The binder covers a patch of strands and neighbouring loops on a bacterial YbjN domain-containing protein, where hydrophobic side chains lie among charged ones. The binder is a 76-residue miniprotein. Every structure and binding outcome described here is a computer prediction, not a measurement.

Target sequence: MKIGHLVQIAADLEEAGLIWQPEIGDEVSEKSQPVRVSILVDPQGMTPSELRTTFLWLPTVEQLINQLEARQAILFHAGLELSEKEYCYRTVIRASVGEFEASAQTLRCALALSMRDFLLAKNYAVN

Starting binder: SIRPATLKALRDDHAVLVDEDGEEHVFPFGDPSYRVSVEREGGDRVARILYLDEDGDRVTREEAFRFPASDLAAAQ

Predicted structure:
């Protein structure tokens, strides 16, 4: 797994407006040392706001799906596909604002990329 | 070295690891004398406990425990 790629996408998700509700057991990257990925087990008395300042949430596939469901969006497609003799994962999110396709070497990264584009489109939608 | 273990409990205020001899290791959260971190290692997780000096500046001792990733959900 290319964890550095996921960390970049997770930063894009945060910028696009994905709000982390911290829970023990969440996978995180330290904002001061982004290559440092860990599981949140001891918040050391930090508030949720302090945790968001200190750590970047790395959502799982299940957590991303829950975020889509909360926004009334559908994971329309998720699967392995062959592209130019290499396998990749492809995801398609369908929502009122459009369809958001992405591909990546892992399902988690593909879904996170689709989610990012969905969130960005929602931000620009005239509602 | 890294000791095999089971993560018995992961609560809001502490964690419990059970080592290969069946001994329970309890780590209350918020204790300034150590830091607990958990990192991915394939299908396992490694908990590292870094014990700190009085000022919190230096690591004086380290322990490490390996447990299956599935324990995280089960222990909560």
């Amino acid at each position: 797994m290319k964890i550095g790629h996921l960390v970049q996408i997770a930063a894009d998700l945060e910028e696009a407006g994905l709000i982390w509700q911290p829970e023990i057991g969440d996978e995180v990257s330290e904002k001061s040392q982004p290559v440092r990925v860990s599981i949140l087990v001891d918040p050391q008395g930090m508030t949720p706001s302090e945790l968001r300042t200190t750590f970047l949430w790395l959502p799982t596939v299940e957590q991303l799906i829950n975020q889509l469901e909360a926004r009334q969006a559908i994971l329309f497609h998720a699967g392995l596909e062959l592209s130019e003799k290499e396998y990749c994962y492809r995801t398609v999110i369908r929502a009122s604002v459009g369809e958001f396709e992405a591909s990546a070497q892992t399902l988690r990264c593909a879904l996170a990329l689709s989610m990012r584009d969905f969130l960005l489109a929602k931000n620009y939608a005239v509602n | 070295s890294i000791r095999p273990a089971t993560l018995k409990a992961l609560r809001d205020d502490h964690a419990v690891l059970v080592d290969e001899d069946g001994e329970e290791h309890v780590f209350p959260f918020g204790d300034p004398s150590y830091r607990v971190s958990v990192e991915r290692e394939g299908g396992d997780r490694v908990a590292r406990i870094l014990y700190l000096d009085e000022d919190g500046d230096r690591v004086t001792r380290e322990e490490a425990f390996r447990f299956p990733a599935s324990d995280l959900a089960a222990a909560q």

At the start, the binder's fourth strand pairs with a target strand through backbone hydrogen bonding between binder Val38 and target Ile39. Binder Glu39 and Arg40 form salt bridges with target Arg36 and Glu27, respectively. Each step mutates the current lead, the best binder up to that point.

What does V38A, in the binder's fourth strand, do?

Result: Predicted binding is stronger, and the mutation is kept. Alanine retains the backbone pairing and contact with target Ile39 but gives up target Val41. Binder Arg40 gains backbone pairing with target Val37 and contact with target Ile3, so the smaller side chain may let the strands align better.

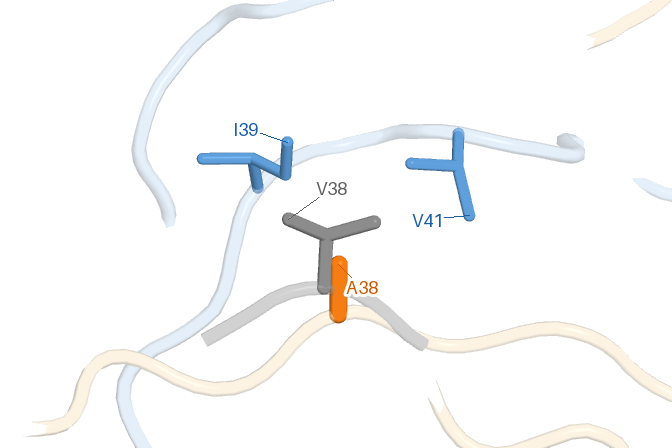
V38A beside target Ile39 and Val41, with the old side chain gray, the new one orange and target residues blue. Only one of the repeated predictions is pictured each time, with dashes for its possible hydrogen bonds; the description keeps to bonds found in a majority of the models.

How does F29Y+V36L, in a loop and the fourth strand, fare?

Result: It ranks higher and becomes the current lead. Binder Tyr29 keeps the phenylalanine's contacts with target Ile24, Val41 and Asp42 and adds a hydrogen bond to the Val41 backbone. Binder Leu36 still meets that valine, while binder Arg35 loses its hydrogen bond to target Gln44. Neither mutation can be credited alone.

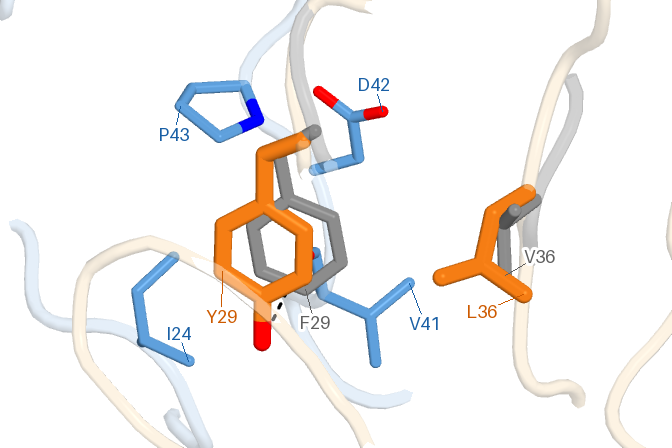
F29Y+V36L with target Ile24, Val41, Asp42 and Pro43.

What follows from G30R+A38H, in a loop and the fourth strand?

Result: Computed binding goes down sharply, and the pair is dropped. The glycine's backbone had bonded to target Asp42, and the alanine's to target Ile39; the variant has no reliable bound arrangement. Either larger side chain could crowd these close approaches.

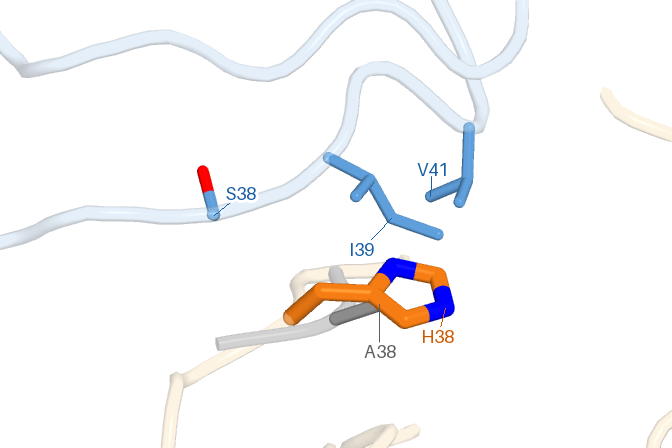
A38H laid onto the earlier pose, with target Ser38, Ile39 and Val41.

What about the loop mutations R11V+Y29V?

Result: The predicted effect is strongly negative, so the current lead stands. The variant cannot be placed with confidence. Binder Arg11 only grazed target Ile24, whereas Tyr29 supplied ring contacts and a hydrogen bond, making the tyrosine the likelier, though unproven, loss.

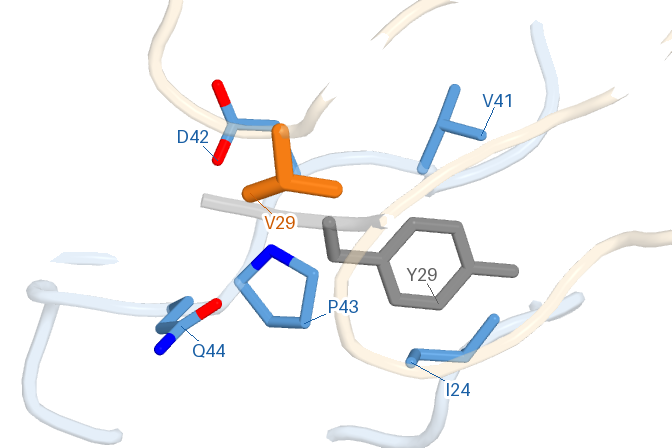
Y29V near target Ile24, Val41 and Asp42.

How does R45Y, in the fifth strand, compare?

Result: It is predicted to boost binding and is carried forward. A salt bridge to target Glu27 becomes a hydrogen bond, and the ring rests against target Glu27, Ser38 and Ile39. Binder Phe67 and Leu72 now reach target Ile39 and Glu27, respectively. This broader packing seems to outweigh losses elsewhere, including the hydrogen bond from binder Tyr29.

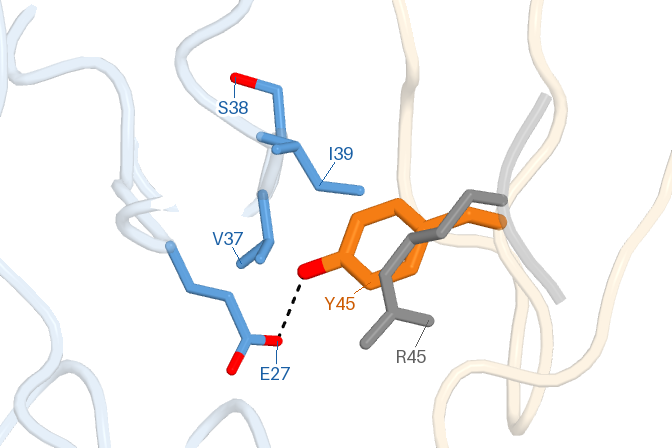
R45Y with target Glu27, Val37, Ser38 and Ile39.

What happens with D12K+A15I, in a loop and the second strand?

Result: Computed binding goes up, and both mutations are kept. Binder position 12 still only brushes target Ile24, and position 15 has no lasting target contact. The contacts do not explain the gain.

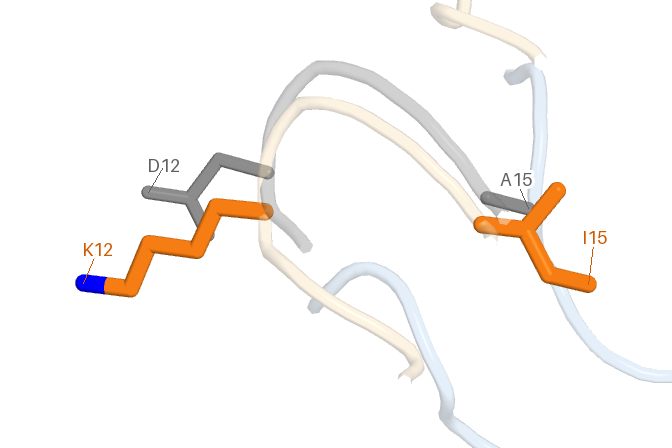
D12K+A15I, with no target residue close enough to show.

Does the loop mutation G42D change anything?

Result: The variant ranks about the same and is not adopted. Neither glycine nor aspartate steadily touches the target here.

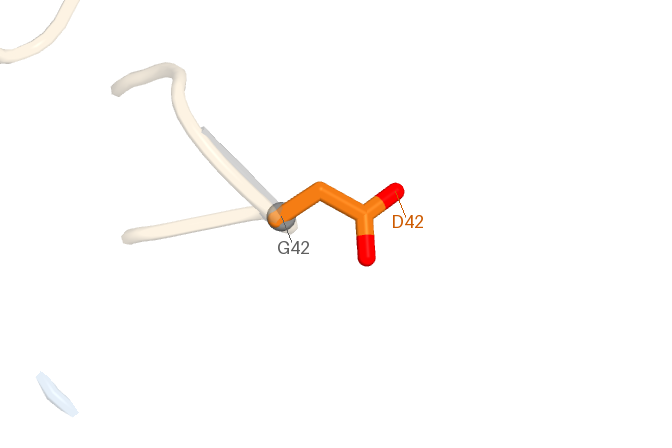
G42D, with no target residue close enough to show.

What is the effect of R40M, in the fourth strand?

Result: Predicted binding is much weaker, so arginine stays. Binder Arg40 had a salt bridge to target Glu27 and backbone pairing with target Val37; with methionine, no dependable complex emerges. Methionine can still make backbone bonds, which points to the charged side chain as important.

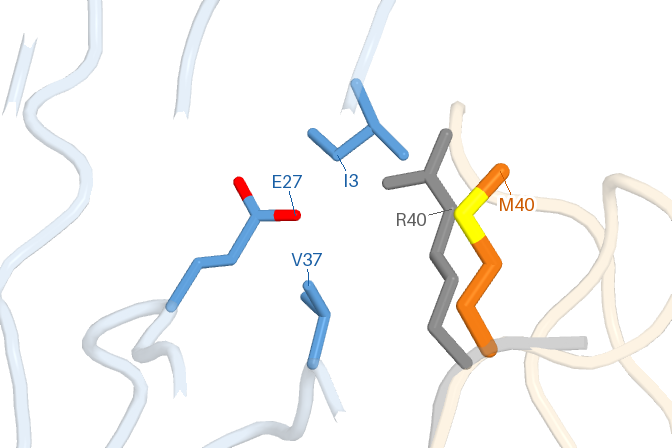
R40M laid onto the earlier pose, with target Ile3, Glu27 and Val37.

How does S37M+Y45F, in the fourth and fifth strands, turn out?

Result: It ranks lower and is set aside. Binder Met37 hardly reaches the target. Binder Phe45 holds target Ser38 and Ile39 but loses Val37 and Glu27, hydrogen bond included, and binder Phe67 and Leu72 lose contacts too. The missing hydroxyl is a plausible cause, though it is not tested alone.

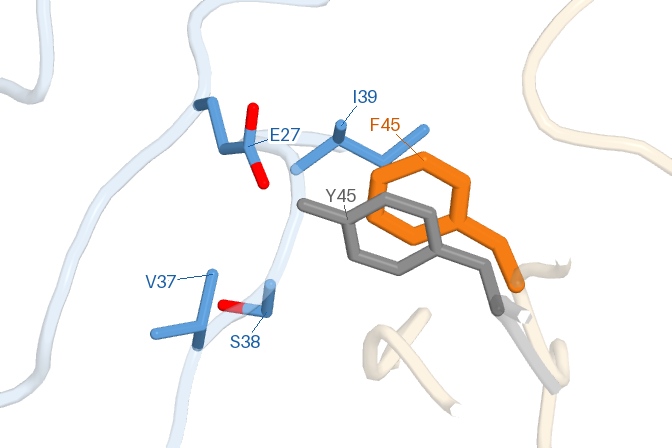
Y45F with target Glu27, Val37, Ser38 and Ile39.

What does R11F do in its loop?

Result: Predicted binding is essentially unchanged, and the current lead stays. Like arginine, phenylalanine only skims target Ile24, suggesting that the charge here matters little.

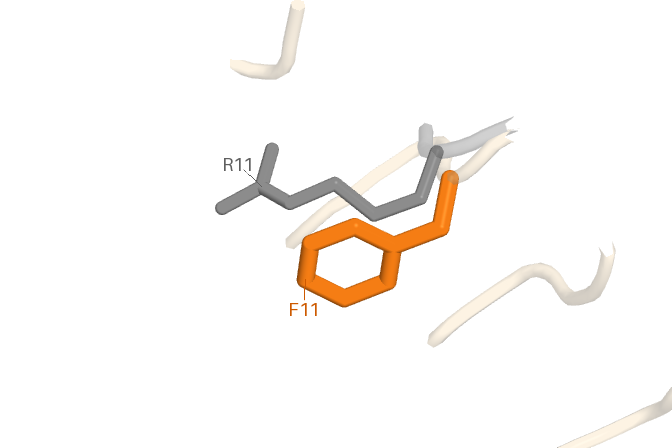
R11F, with no target residue close enough to show.

What comes of F67Q, in the sixth strand?

Result: It is predicted to diminish binding greatly and is rejected. Glutamine loses the ring's contact with target Ile39, probably because a polar amide is a poor partner for that hydrophobic side chain. Binder Leu36 and Leu72 also lose contacts, and a new salt bridge from binder Arg35 to target Asp42 does not compensate.

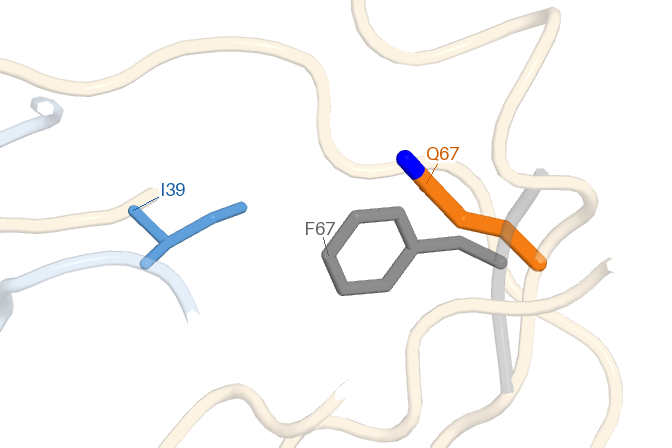
F67Q beside target Ile39.

How does E39L+Q76D, in the fourth strand and at the C-terminus, fare?

Result: It ranks far lower and is discarded. Binder Glu39 had a salt bridge to target Arg36, though close to the like charge of target Glu30, and binder Gln76 lightly touched target Ile24 and Gly25. The variant's placement is uncertain, and the two mutations' effects cannot be separated.

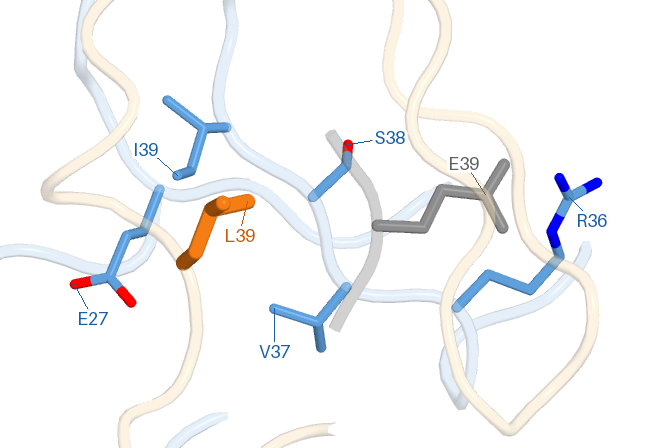
E39L laid onto the earlier pose, near target Arg36, Val37 and Ser38.

What about Y29H+L36R, in a loop and the fourth strand?

Result: Computed binding holds about level, and the pair is not kept. Binder His29 retains target Ile24 but loses Val41. Binder Arg36 lies against target Val41, hydrogen bonds to its backbone and forms a salt bridge with target Asp42. Gains and losses may cancel.

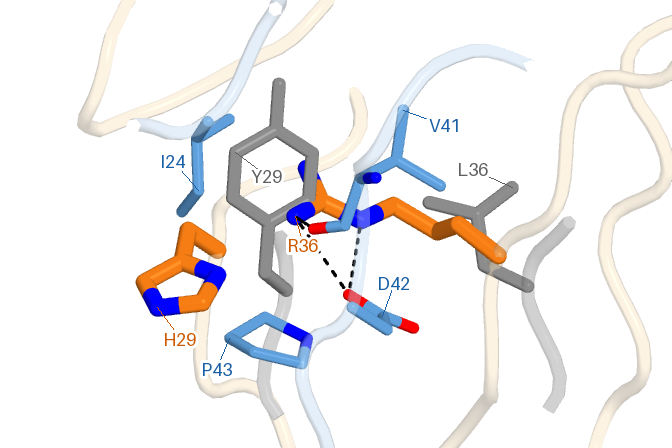
Y29H+L36R with target Ile24, Val41, Asp42 and Pro43.

What happens with Y45S, in the fifth strand?

Result: The predicted effect is strongly negative, and tyrosine remains. Serine scarcely reaches target Ile39 and loses the ring's other contacts, while binder Phe67 and Leu72 let go of target Ile39 and Glu27. A hydroxyl apparently needs the ring to carry it to target Glu27.

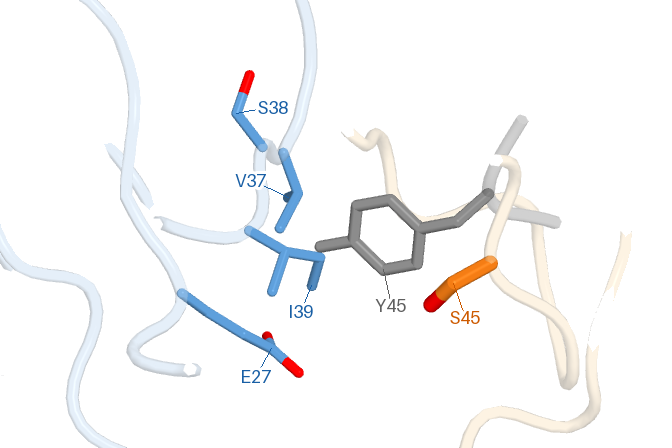
Y45S with target Glu27, Val37, Ser38 and Ile39.

How does S37Q+G43D, in the fourth strand and the following loop, compare?

Result: The predicted effect is neutral, and neither mutation is retained. Binder position 37 stays at the fringe of target Val41, and position 43 makes no steady contact before or after.

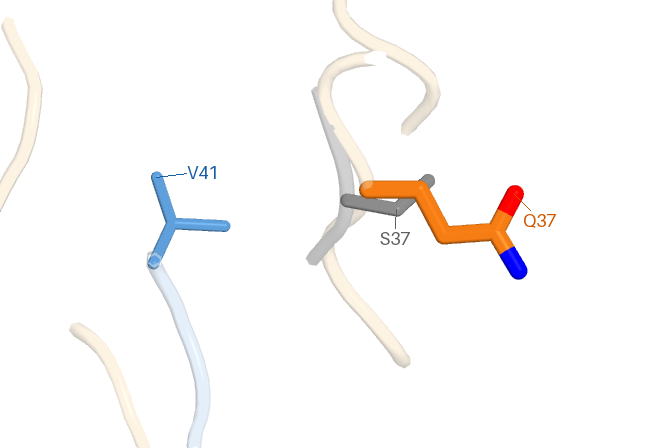
S37Q near target Val41.

What follows from R11F+E39I, in a loop and the fourth strand?

Result: It ranks alongside the current lead, which stays. Binder Phe11 remains marginal, and binder Ile39 trades the salt bridge with target Arg36 for packing against it. Relief of repulsion from target Glu30 may offset the loss. The salt bridge thus looks dispensable, so its removal alone is unlikely to explain E39L+Q76D.

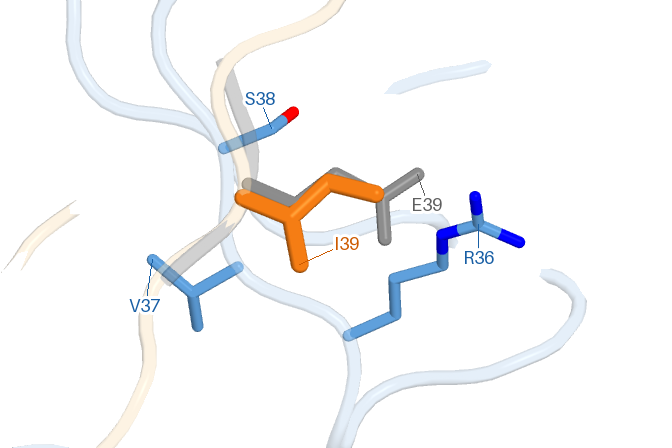
E39I with target Arg36, Val37 and Ser38.

What does L36Y do in the fourth strand?

Result: Computed binding goes down steeply, so leucine is retained. Both residues touch target Val41, and the contacts offer no explanation. Since the long but flexible arginine is tolerated alongside Y29H, the rigid ring may be the difficulty.

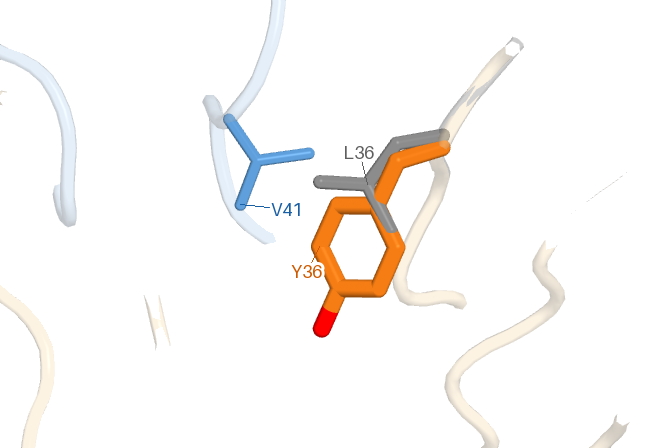
L36Y beside target Val41.

How does L17I+A38V, in the second and fourth strands, turn out?

Result: Predicted binding is weaker, and the pair is dropped. Binder position 17 has no steady target contact either way. Binder Val38 regains target Val41, but binder Phe67 loses target Ile39. This fits the earlier preference for alanine, although L17I may contribute.

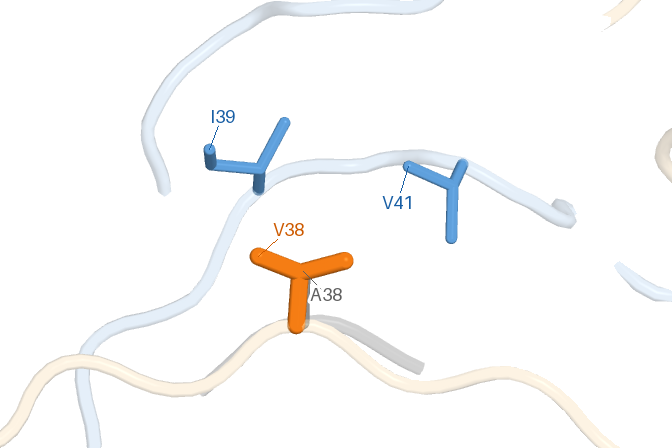
A38V with target Ile39 and Val41.

What is the effect of R40P, in the fourth strand?

Result: It is predicted to diminish binding severely and is not kept. Proline still touches target Val37, but the backbone bond to it and the salt bridge to target Glu27 vanish, as expected for a residue without a backbone NH or a charge. Binder Phe67 and Leu72 also lose contacts.

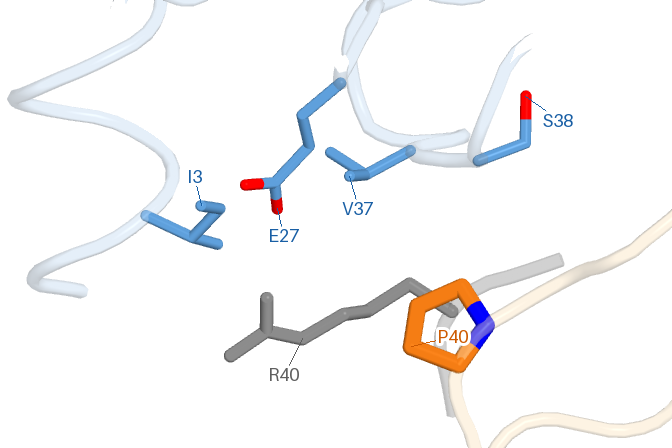
R40P with target Ile3, Glu27, Val37 and Ser38.

The best design overall carries D12K+A15I+F29Y+V36L+A38 in place of valine (V38A), together with R45Y. It ranks far higher than the start, and its interface is predicted with confidence.

Final binder: SIRPATLKALRKDHIVLVDEDGEEHVFPYGDPSYRLSAEREGGDYVARILYLDEDGDRVTREEAFRFPASDLAAAQ

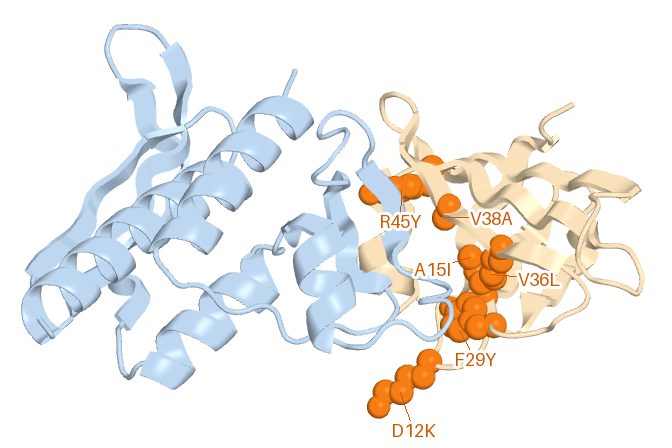
The final complex, with the target pale blue, the binder pale orange and side chains that differ from the start as orange spheres.

The predictions favor a binder strand that pairs with the backbone of target Val37 and Ile39, with a small alanine at binder position 38 and an arginine at 40 reaching target Glu27. Beside it, they favor tyrosine at binder position 45, offering both a ring and a hydrogen bond, and hydrophobic Phe67 against target Ile39, supported by binder Leu72. Binder Tyr29 and Leu36 cover target Val41, although a histidine and arginine pair ranks similarly. Binder Lys12 and Ile15 help as a pair for unclear reasons, while positions 11, 37, 39, 42 and 43 accept at least some changes.

The predictions disfavor methionine or proline at binder position 40, serine at 45, glutamine at 67 and tyrosine at 36. Side chains larger than alanine at 38 also look unfavorable, as, less certainly, do valine at 29 and phenylalanine at 45, each seen only with a second mutation.